Mutating a nanobody against Mhar_1586

The target is the UPF0201 protein Mhar_1586 from Methanotrichaceae, or possibly one domain of it: MIEVSLRAAVRPTESPEKVAGALEALFPGIEVDAEGGFISGRGGAASLAAFHRLLREQRILDTARSVMLQGVVADAVQFRLNKQAATVGRINFPPEEEPLGSIHVEIRGGPSLIDWLAPRTVDGKPIEEIELEDGDHV

The starting nanobody, numbered sequentially along its chain, is: QVQLQESGGGLVQAGGSLRLSCAASGTISSFDPMGWYRQAPGKEREFVATIDSEGAANYADSVKGRFTISRDNAKNTVYLQMNSLKPEDTAVYYCAVDDYFSQRALYWGQGTQVTVSS

A model of the two together, with the target as the first chain:
């Protein structure tokens, strides 16, 4: 149901291991692979658990919702995350190109994905927490 | 629909330089890299260089240090500066727009001939 794809460049001044660690810090359990100056990551719904929690702990749901809505492409949501912030387990949505490049994220998860990740808020708190539709219907 | 228009190919002596350019028209994702591939007679098309919208470049080993890719995001234009050209660089050079996550080319230019004489 949910498909998560991550990709980040490894700049000449960076350690591949640190870049992989940044991906894993925000998306624990993501399967990473190094390929030609990049670190790629793939995962499912389980890899979003920490990211979903961190959005709420950092009280950034409004920003996340705005960024994700602007990043809708066909049946996916695409956005960027600050690579350095990710190394210390923090979510940051950069407004423009970063000197060392960003973590590029694509999530496929159906029409309710954004409402699940980043619901509308009042005073920074979700009005309603939803559950994703059960795509594994039995 | 995306259209890619290439320019800058030609005939050059070994050790010389050429600068290729490729402008994309139409709608492309701001994530999608632009780049260059080449195909020599009787060979498969091979990767040369790509650059993403944030300036992360990647090169084939055979051109690293001799070729430089750059990008003007405002014009959706990519450039390939080719220095120290060798006869082995003779090929048709194709501009491409790749999907960032799959790395598959989504759109191709028609190609421009580069011929390096000894």
């Amino acid at each position: 149901m949910i498909e998560v794809s991550l990709r980040a460049a490894v700049r000449p001044t960076e350690s591949p291991e640190k870049v992989a660690g940044a991906l894993e810090a925000l998306f624990p359990g993501i399967e990473v692979d190094a390929e030609g100056g990049f670190i790629s990551g793939r995962g499912g719904a389980a890899s979003l658990a920490a990211f979903h929690r961190l959005l709420r702990e950092q009280r950034i749901l409004d920003t996340a919702r705005s960024v994700m809505l602007q990043g809708v492409v066909a049946d996916a949501v695409q956005f960027r995350l600050n690579k350095q912030a990710a190394t210390v387990g923090r979510i940051n949505f950069p407004p423009e190109e970063e000197p060392l490049g960003s973590i590029h994220v694509e999530i496929r998860g159906g029409p309710s994905l954004i409402d699940w990740l980043a619901p509308r808020t009042v005073d920074g708190k979700p009005i309603e927490e939803i559950e994703l539709e059960d795509g594994d219907h039995v | 629909q995306v259209q890619l228009q290439e320019s800058g190919g030609g005939l050059v002596q070994a050790g010389g330089s050429l600068r290729l350019s490729c402008a994309a028209s139409g709608t492309i994702s701001s994530f999608d890299p632009m780049g260059w591939y080449r195909q020599a007679p009787g060979k498969e098309r091979e990767f040369v260089a790509t650059i993403d919208s944030e300036g992360a470049a990647n090169y084939a080993d055979s051109v690293k240090g001799r070729f430089t890719i750059s990008r003007d995001n405002a014009k959706n234009t990519v450039y390939l500066q080719m220095n120290s050209l060798k006869p082995e660089d003779t090929a048709v050079y194709y501009c491409a727009v790749d999907d960032y996550f799959s790395q598959r080319a989504l759109y191709w230019g028609q190609g421009t001939q580069v011929t390096v004489s000894s």

Every structure and outcome below reflects a computer model's view of the interface, not a laboratory measurement.

Could S53K+E54S cost the binder some of its grip on the target? Yes, the predicted grip loosens. These CDR2 mutations add a positive charge and remove a negative one, but neither design has a reliable pose, so no contact explains the loss.

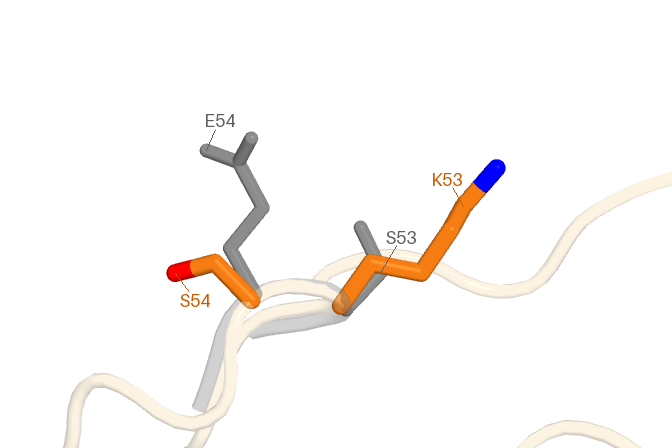
S53K+E54S, with the old binder overlaid on the new pose and no target residue near enough to draw; close-ups show old side chains gray, new ones orange and target residues blue. Dashes in these pictures mark polar contacts in a single prediction; only those that persist from model to model count as bonds in the text.

Does the F31H+F101Q variant gain or lose affinity? It loses predicted affinity. Phenylalanines in CDR1 and CDR3 become polar, which may remove useful packing surface, though the pose remains uncertain.

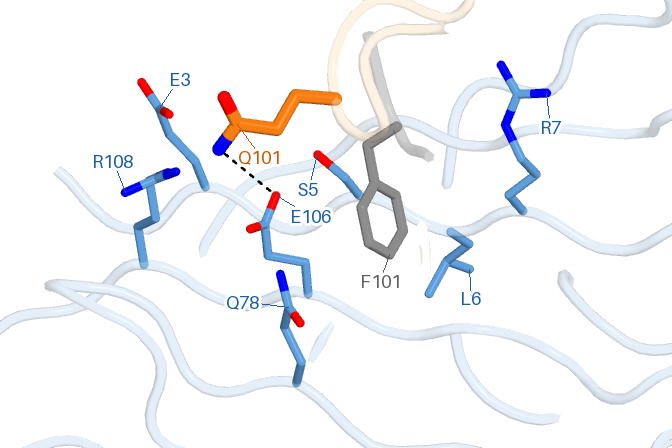
F101Q, with target residues including Ser5, Gln78 and Glu106.

Can F31I+D52T out-bind the parent, meaning the best design so far? No, it is predicted to fall short. A CDR1 ring and a CDR2 charge give way to branched side chains. With no dependable pose to explain the loss, the starting design stays.

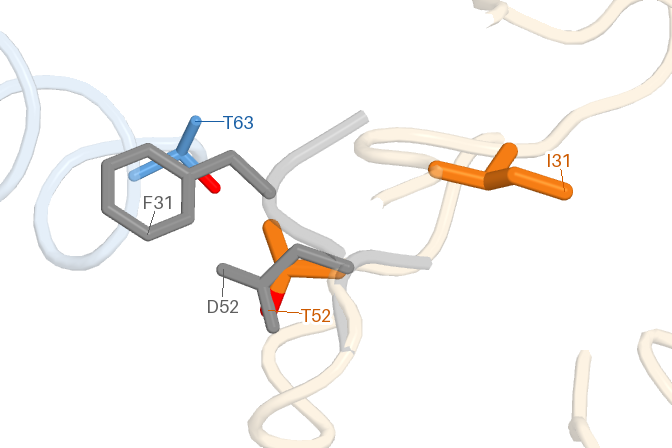
F31I+D52T near target Thr63, with the old binder overlaid on the new pose.

Does S30P+A56G+N58D weaken the interaction? No, the modelled interaction tightens, and this variant becomes the parent. A credible pose emerges, with CDR1's Pro30 grazing the target's Val73 and Gln78. Gly56 and Asp58 in CDR2 make no lasting contact, and the gain cannot be assigned to any one mutation.

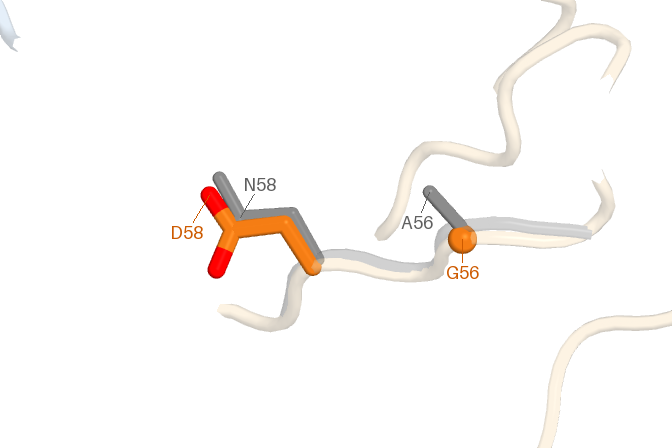
N58D and A56G, with the old binder overlaid on the new pose and no target residue within drawing range.

Is this binder improved by Q103R? It appears not; predicted binding worsens. CDR3's Gln103 rests against the target's Arg7. Arginine keeps that contact and forms a salt bridge with target Glu35, but puts a positive charge beside Arg7. The pose shifts, and repulsion may outweigh the new bonds.

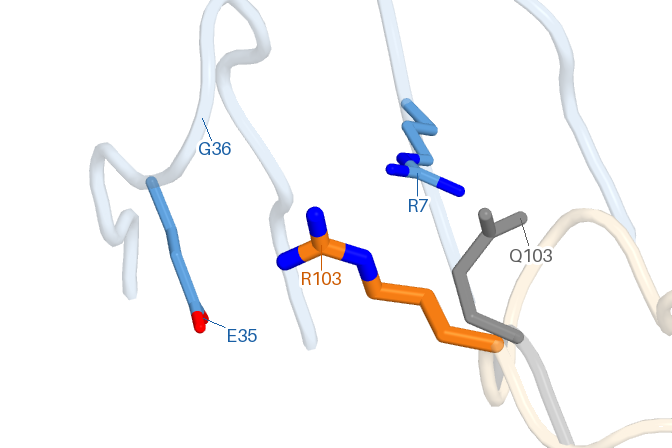
Q103R, with target Arg7, Glu35 and Gly36.

Could G56I+Y100E cost the binder some of its grip? No, the computed grip tightens, and both mutations are kept. Where Gly56 had no stable contact, isoleucine lies against the target's loop residues Arg11 and Gly101. CDR3's Glu100 retains the tyrosine's packing against target Arg7 and His104 and adds a hydrogen bond to His104. The pose shifts, and binder Glu54 gains a salt bridge to target Arg80. Either mutation could be responsible.

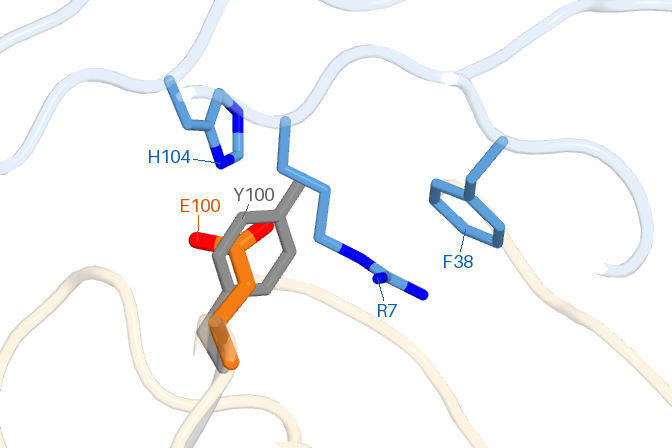
Y100E, with target Arg7, Phe38 and His104.

Does the S53Y variant gain or lose affinity? It gains predicted affinity and becomes the parent. CDR2's Ser53 has no regular partner, whereas the longer tyrosine reaches the target's loop at Glu97. Binder Asp58 also settles against target Phe38. These gains apparently outweigh the contacts lost by binder Ser29 and Phe101.

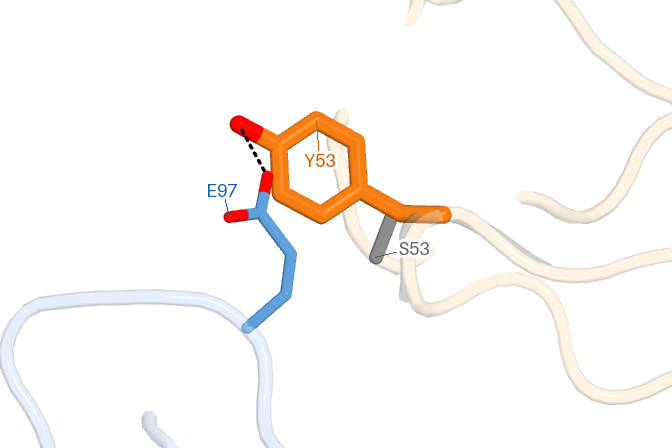
S53Y, with target Glu97.

Can F31Y+F101M+Q103W out-bind the parent? No, it falls far short in the prediction and has no reliable pose. In the parent, Phe31 lies on the target's strands at Gln78, Phe79, Arg80 and His104, while Phe101 covers Ser5, Gln78 and His104 through Glu106. Gln103 only brushes Arg7 and Glu35. Altering both well-packed rings is a plausible cause, but the three mutations are not separated here.

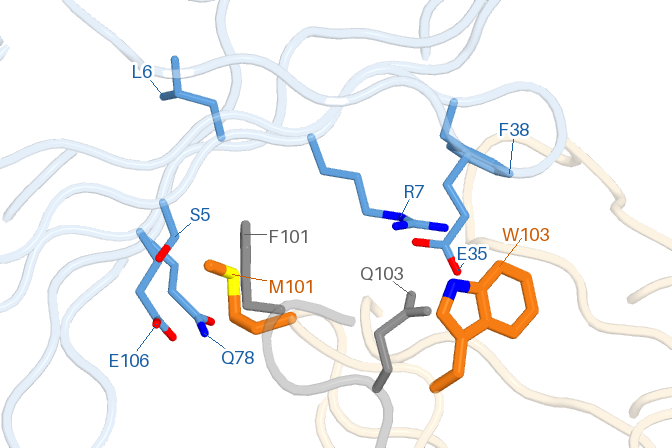
F101M and Q103W overlaid on the parent's pose, with target residues including Ser5, Arg7, Gln78 and Glu106.

Does P30S+D32Q weaken the interaction? No, the predicted interaction tightens, and both CDR1 mutations carry forward. Pro30 has by now lost its hold on the target, and the restored serine hydrogen-bonds to target Arg80 through both backbone and side chain. Position 32 has no steady contact before or after. Binder Tyr53 and framework Asn73 also gain hydrogen bonds, to target Glu96 and Glu97 respectively. Serine offers the more visible explanation, though removing the aspartate's charge may help too.

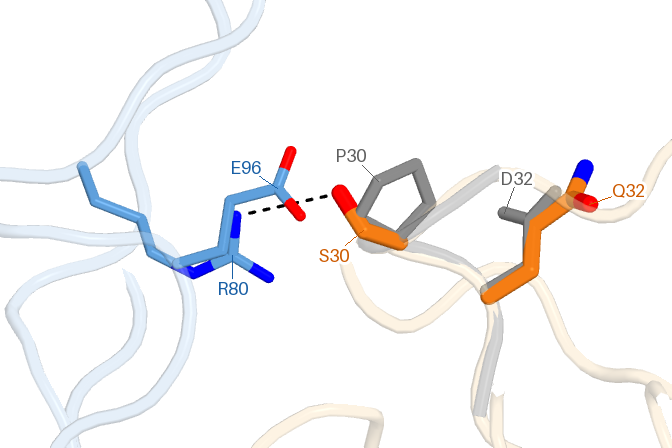
P30S+D32Q, with target Arg80 and Glu96.

Is this binder improved by D98L? It appears not; predicted binding worsens sharply. Neither residue at this CDR3 position makes steady contact with the target. Yet the pose shifts, Ser30 loses its bonds to target Arg80, and Phe31 leaves target His104. Asp98 may support the loop's shape, although the contacts do not establish that.

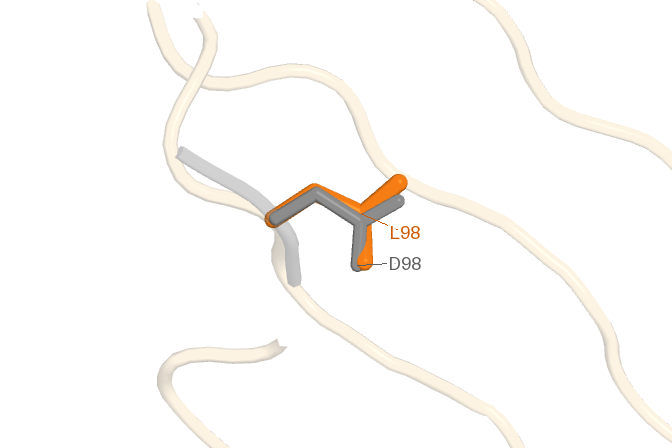
D98L, with the old binder overlaid on the new pose and no target residue close enough to show.

Could Y53W+S102F cost the binder some of its grip? Yes, the predicted grip loosens greatly, and no trustworthy pose remains. Tryptophan lacks the hydroxyl with which Tyr53 can bond to target Glu96, while phenylalanine adds bulk at a CDR3 position that had no stable contact. Either could be the problem.

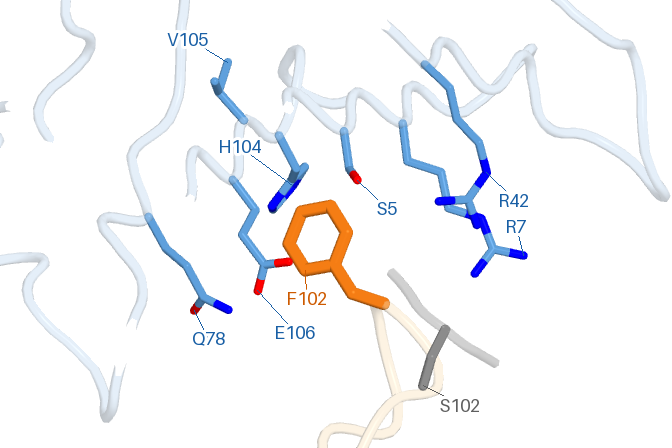
S102F, with target residues including Ser5, Arg7 and His104.

Does the F31Y+Y53R variant gain or lose affinity? It loses a great deal of predicted affinity. Arginine might seem suited to the target's Glu96 and Glu97, but it holds neither, whereas Tyr53 touched both. Tyr31 leaves the Gln78 to Arg80 stretch for target Arg7, Ala9 and Phe38, and Ser30 loses Arg80. The ring's new hydrogen bonds apparently do not compensate.

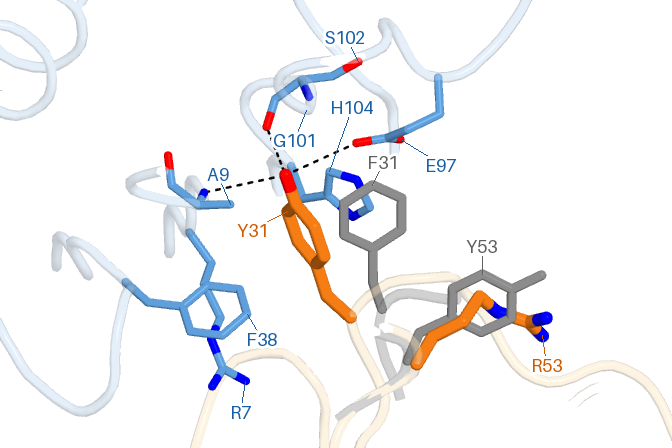
F31Y+Y53R, with the old binder overlaid on the new pose and target residues including Arg7, Phe38 and Glu97.

Can Y53L+F101W out-bind the parent? No, it is predicted to fall far short. Leu53 gives up the tyrosine's contacts with the acidic loop, and Trp101 keeps none of the phenylalanine's strand contacts. Ser30's bonds to target Arg80 go as well. Hydrophobic character alone seems insufficient, though the blame cannot be divided.

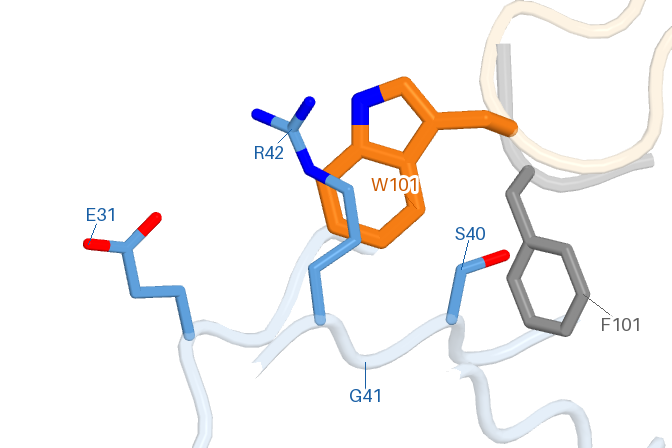
F101W, with the old binder overlaid on the new pose and target Glu31, Ser40, Gly41 and Arg42.

Does A57P weaken the interaction? No, the modelled interaction tightens, and this is the new parent. Ala57 has no steady contact, and proline just reaches target Arg11. So light a touch explains little; proline may instead stiffen CDR2 beside Ile56.

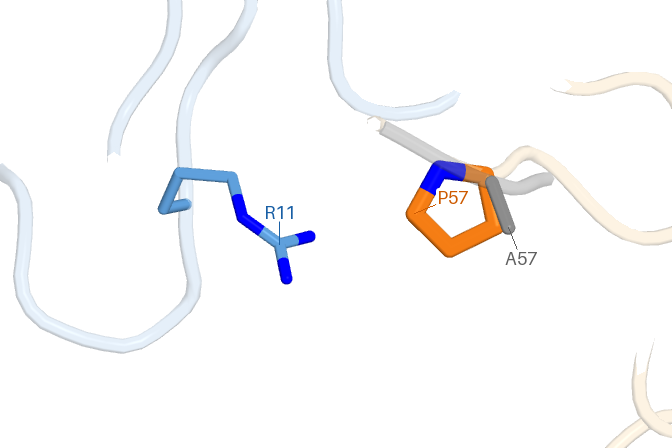
A57P, with target Arg11.

Is this binder improved by D98L+A105P? It appears not; computed binding is much worse. Neither CDR3 position holds the target before or after. The pose again shifts, taking Ser30 off target Arg80 and Phe31 off target Gln78. D98L alone did similar harm, so proline brings no rescue, and its own effect is unknown.

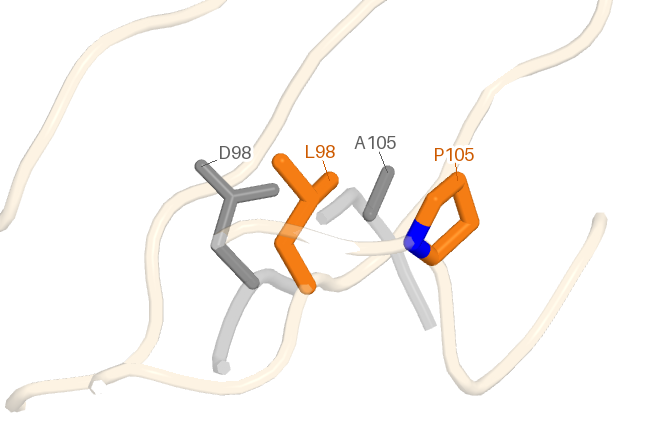
D98L+A105P, with no target residue near enough to draw.

Could F31Y cost the binder some of its grip? Yes, the predicted grip loosens greatly. Tyrosine keeps the phenylalanine's packing partners and adds a hydrogen bond to the backbone of target Phe79, while Glu100 gains a salt bridge to target Arg7. However, Ser30 loses its bonds to Arg80, and Tyr53 no longer packs against Glu96. Accommodating the hydroxyl seems to disturb neighboring contacts, which may also have contributed to the earlier losses involving F31Y.

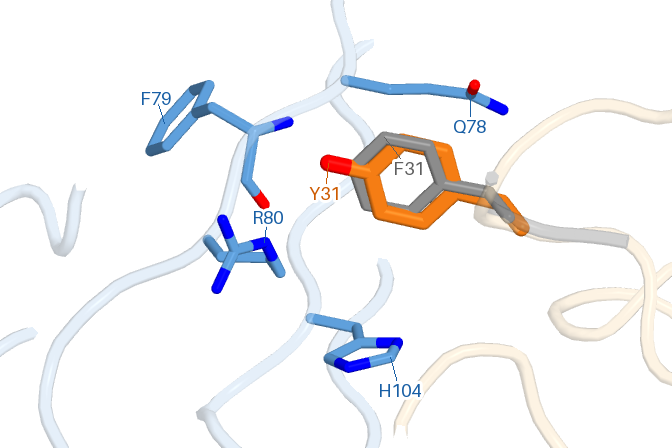
F31Y, with target Gln78, Phe79, Arg80 and His104.

Does the E54Q+F101H variant gain or lose affinity? It loses much of its predicted affinity, along with any reliable pose. The parent's Glu54 forms a salt bridge with target Arg80 and hydrogen-bonds to Ser102, His104 and the backbone of Glu98. Glutamine cannot form that salt bridge, and histidine makes the packed ring at 101 smaller and more polar. Both are plausible causes.

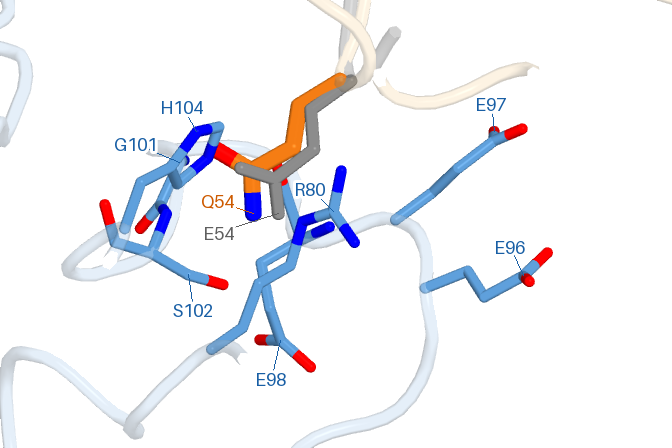
E54Q overlaid on the parent's pose, with target residues including Arg80, Glu98, Ser102 and His104.

The best design overall is the A57P variant, which carries D32Q+S53Y+A56I+A57P+N58D+Y100E relative to the start. It has a confidently modelled interface and far better predicted binding. Its sequence is: QVQLQESGGGLVQAGGSLRLSCAASGTISSFQPMGWYRQAPGKEREFVATIDYEGIPDYADSVKGRFTISRDNAKNTVYLQMNSLKPEDTAVYYCAVDDEFSQRALYWGQGTQVTVSS

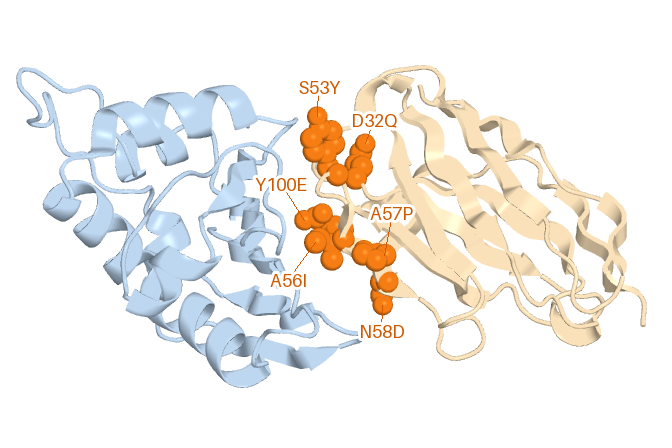
The final complex, with the target pale blue, the binder pale orange and side chains that differ from the start as orange spheres.

The predictions favor a binder that covers the target's strands with phenylalanines at 31 and 101, on either side of Gln78 and His104. Around them, they favor small, polar Ser30 and acidic Glu54 to hold target Arg80, and Glu100 against target Arg7 and His104. The target's loops appear to suit Tyr53, which both packs and hydrogen-bonds at the Glu96 and Glu97 pair, and hydrophobic Ile56, which fills the space by Ala9, Arg11, Phe38, Leu100 and Gly101, with Pro57 next to it. The evidence for binder positions 30, 54, 56, 100 and 101 comes from combined mutations and is less certain.

The predictions argue against a hydroxyl on the binder's ring at 31, arginine at 103 beside target Arg7, and leucine in place of Asp98, even though that residue has no steady target contact. They also disfavor every tested variant that replaces Phe101, Glu54 or an established Tyr53.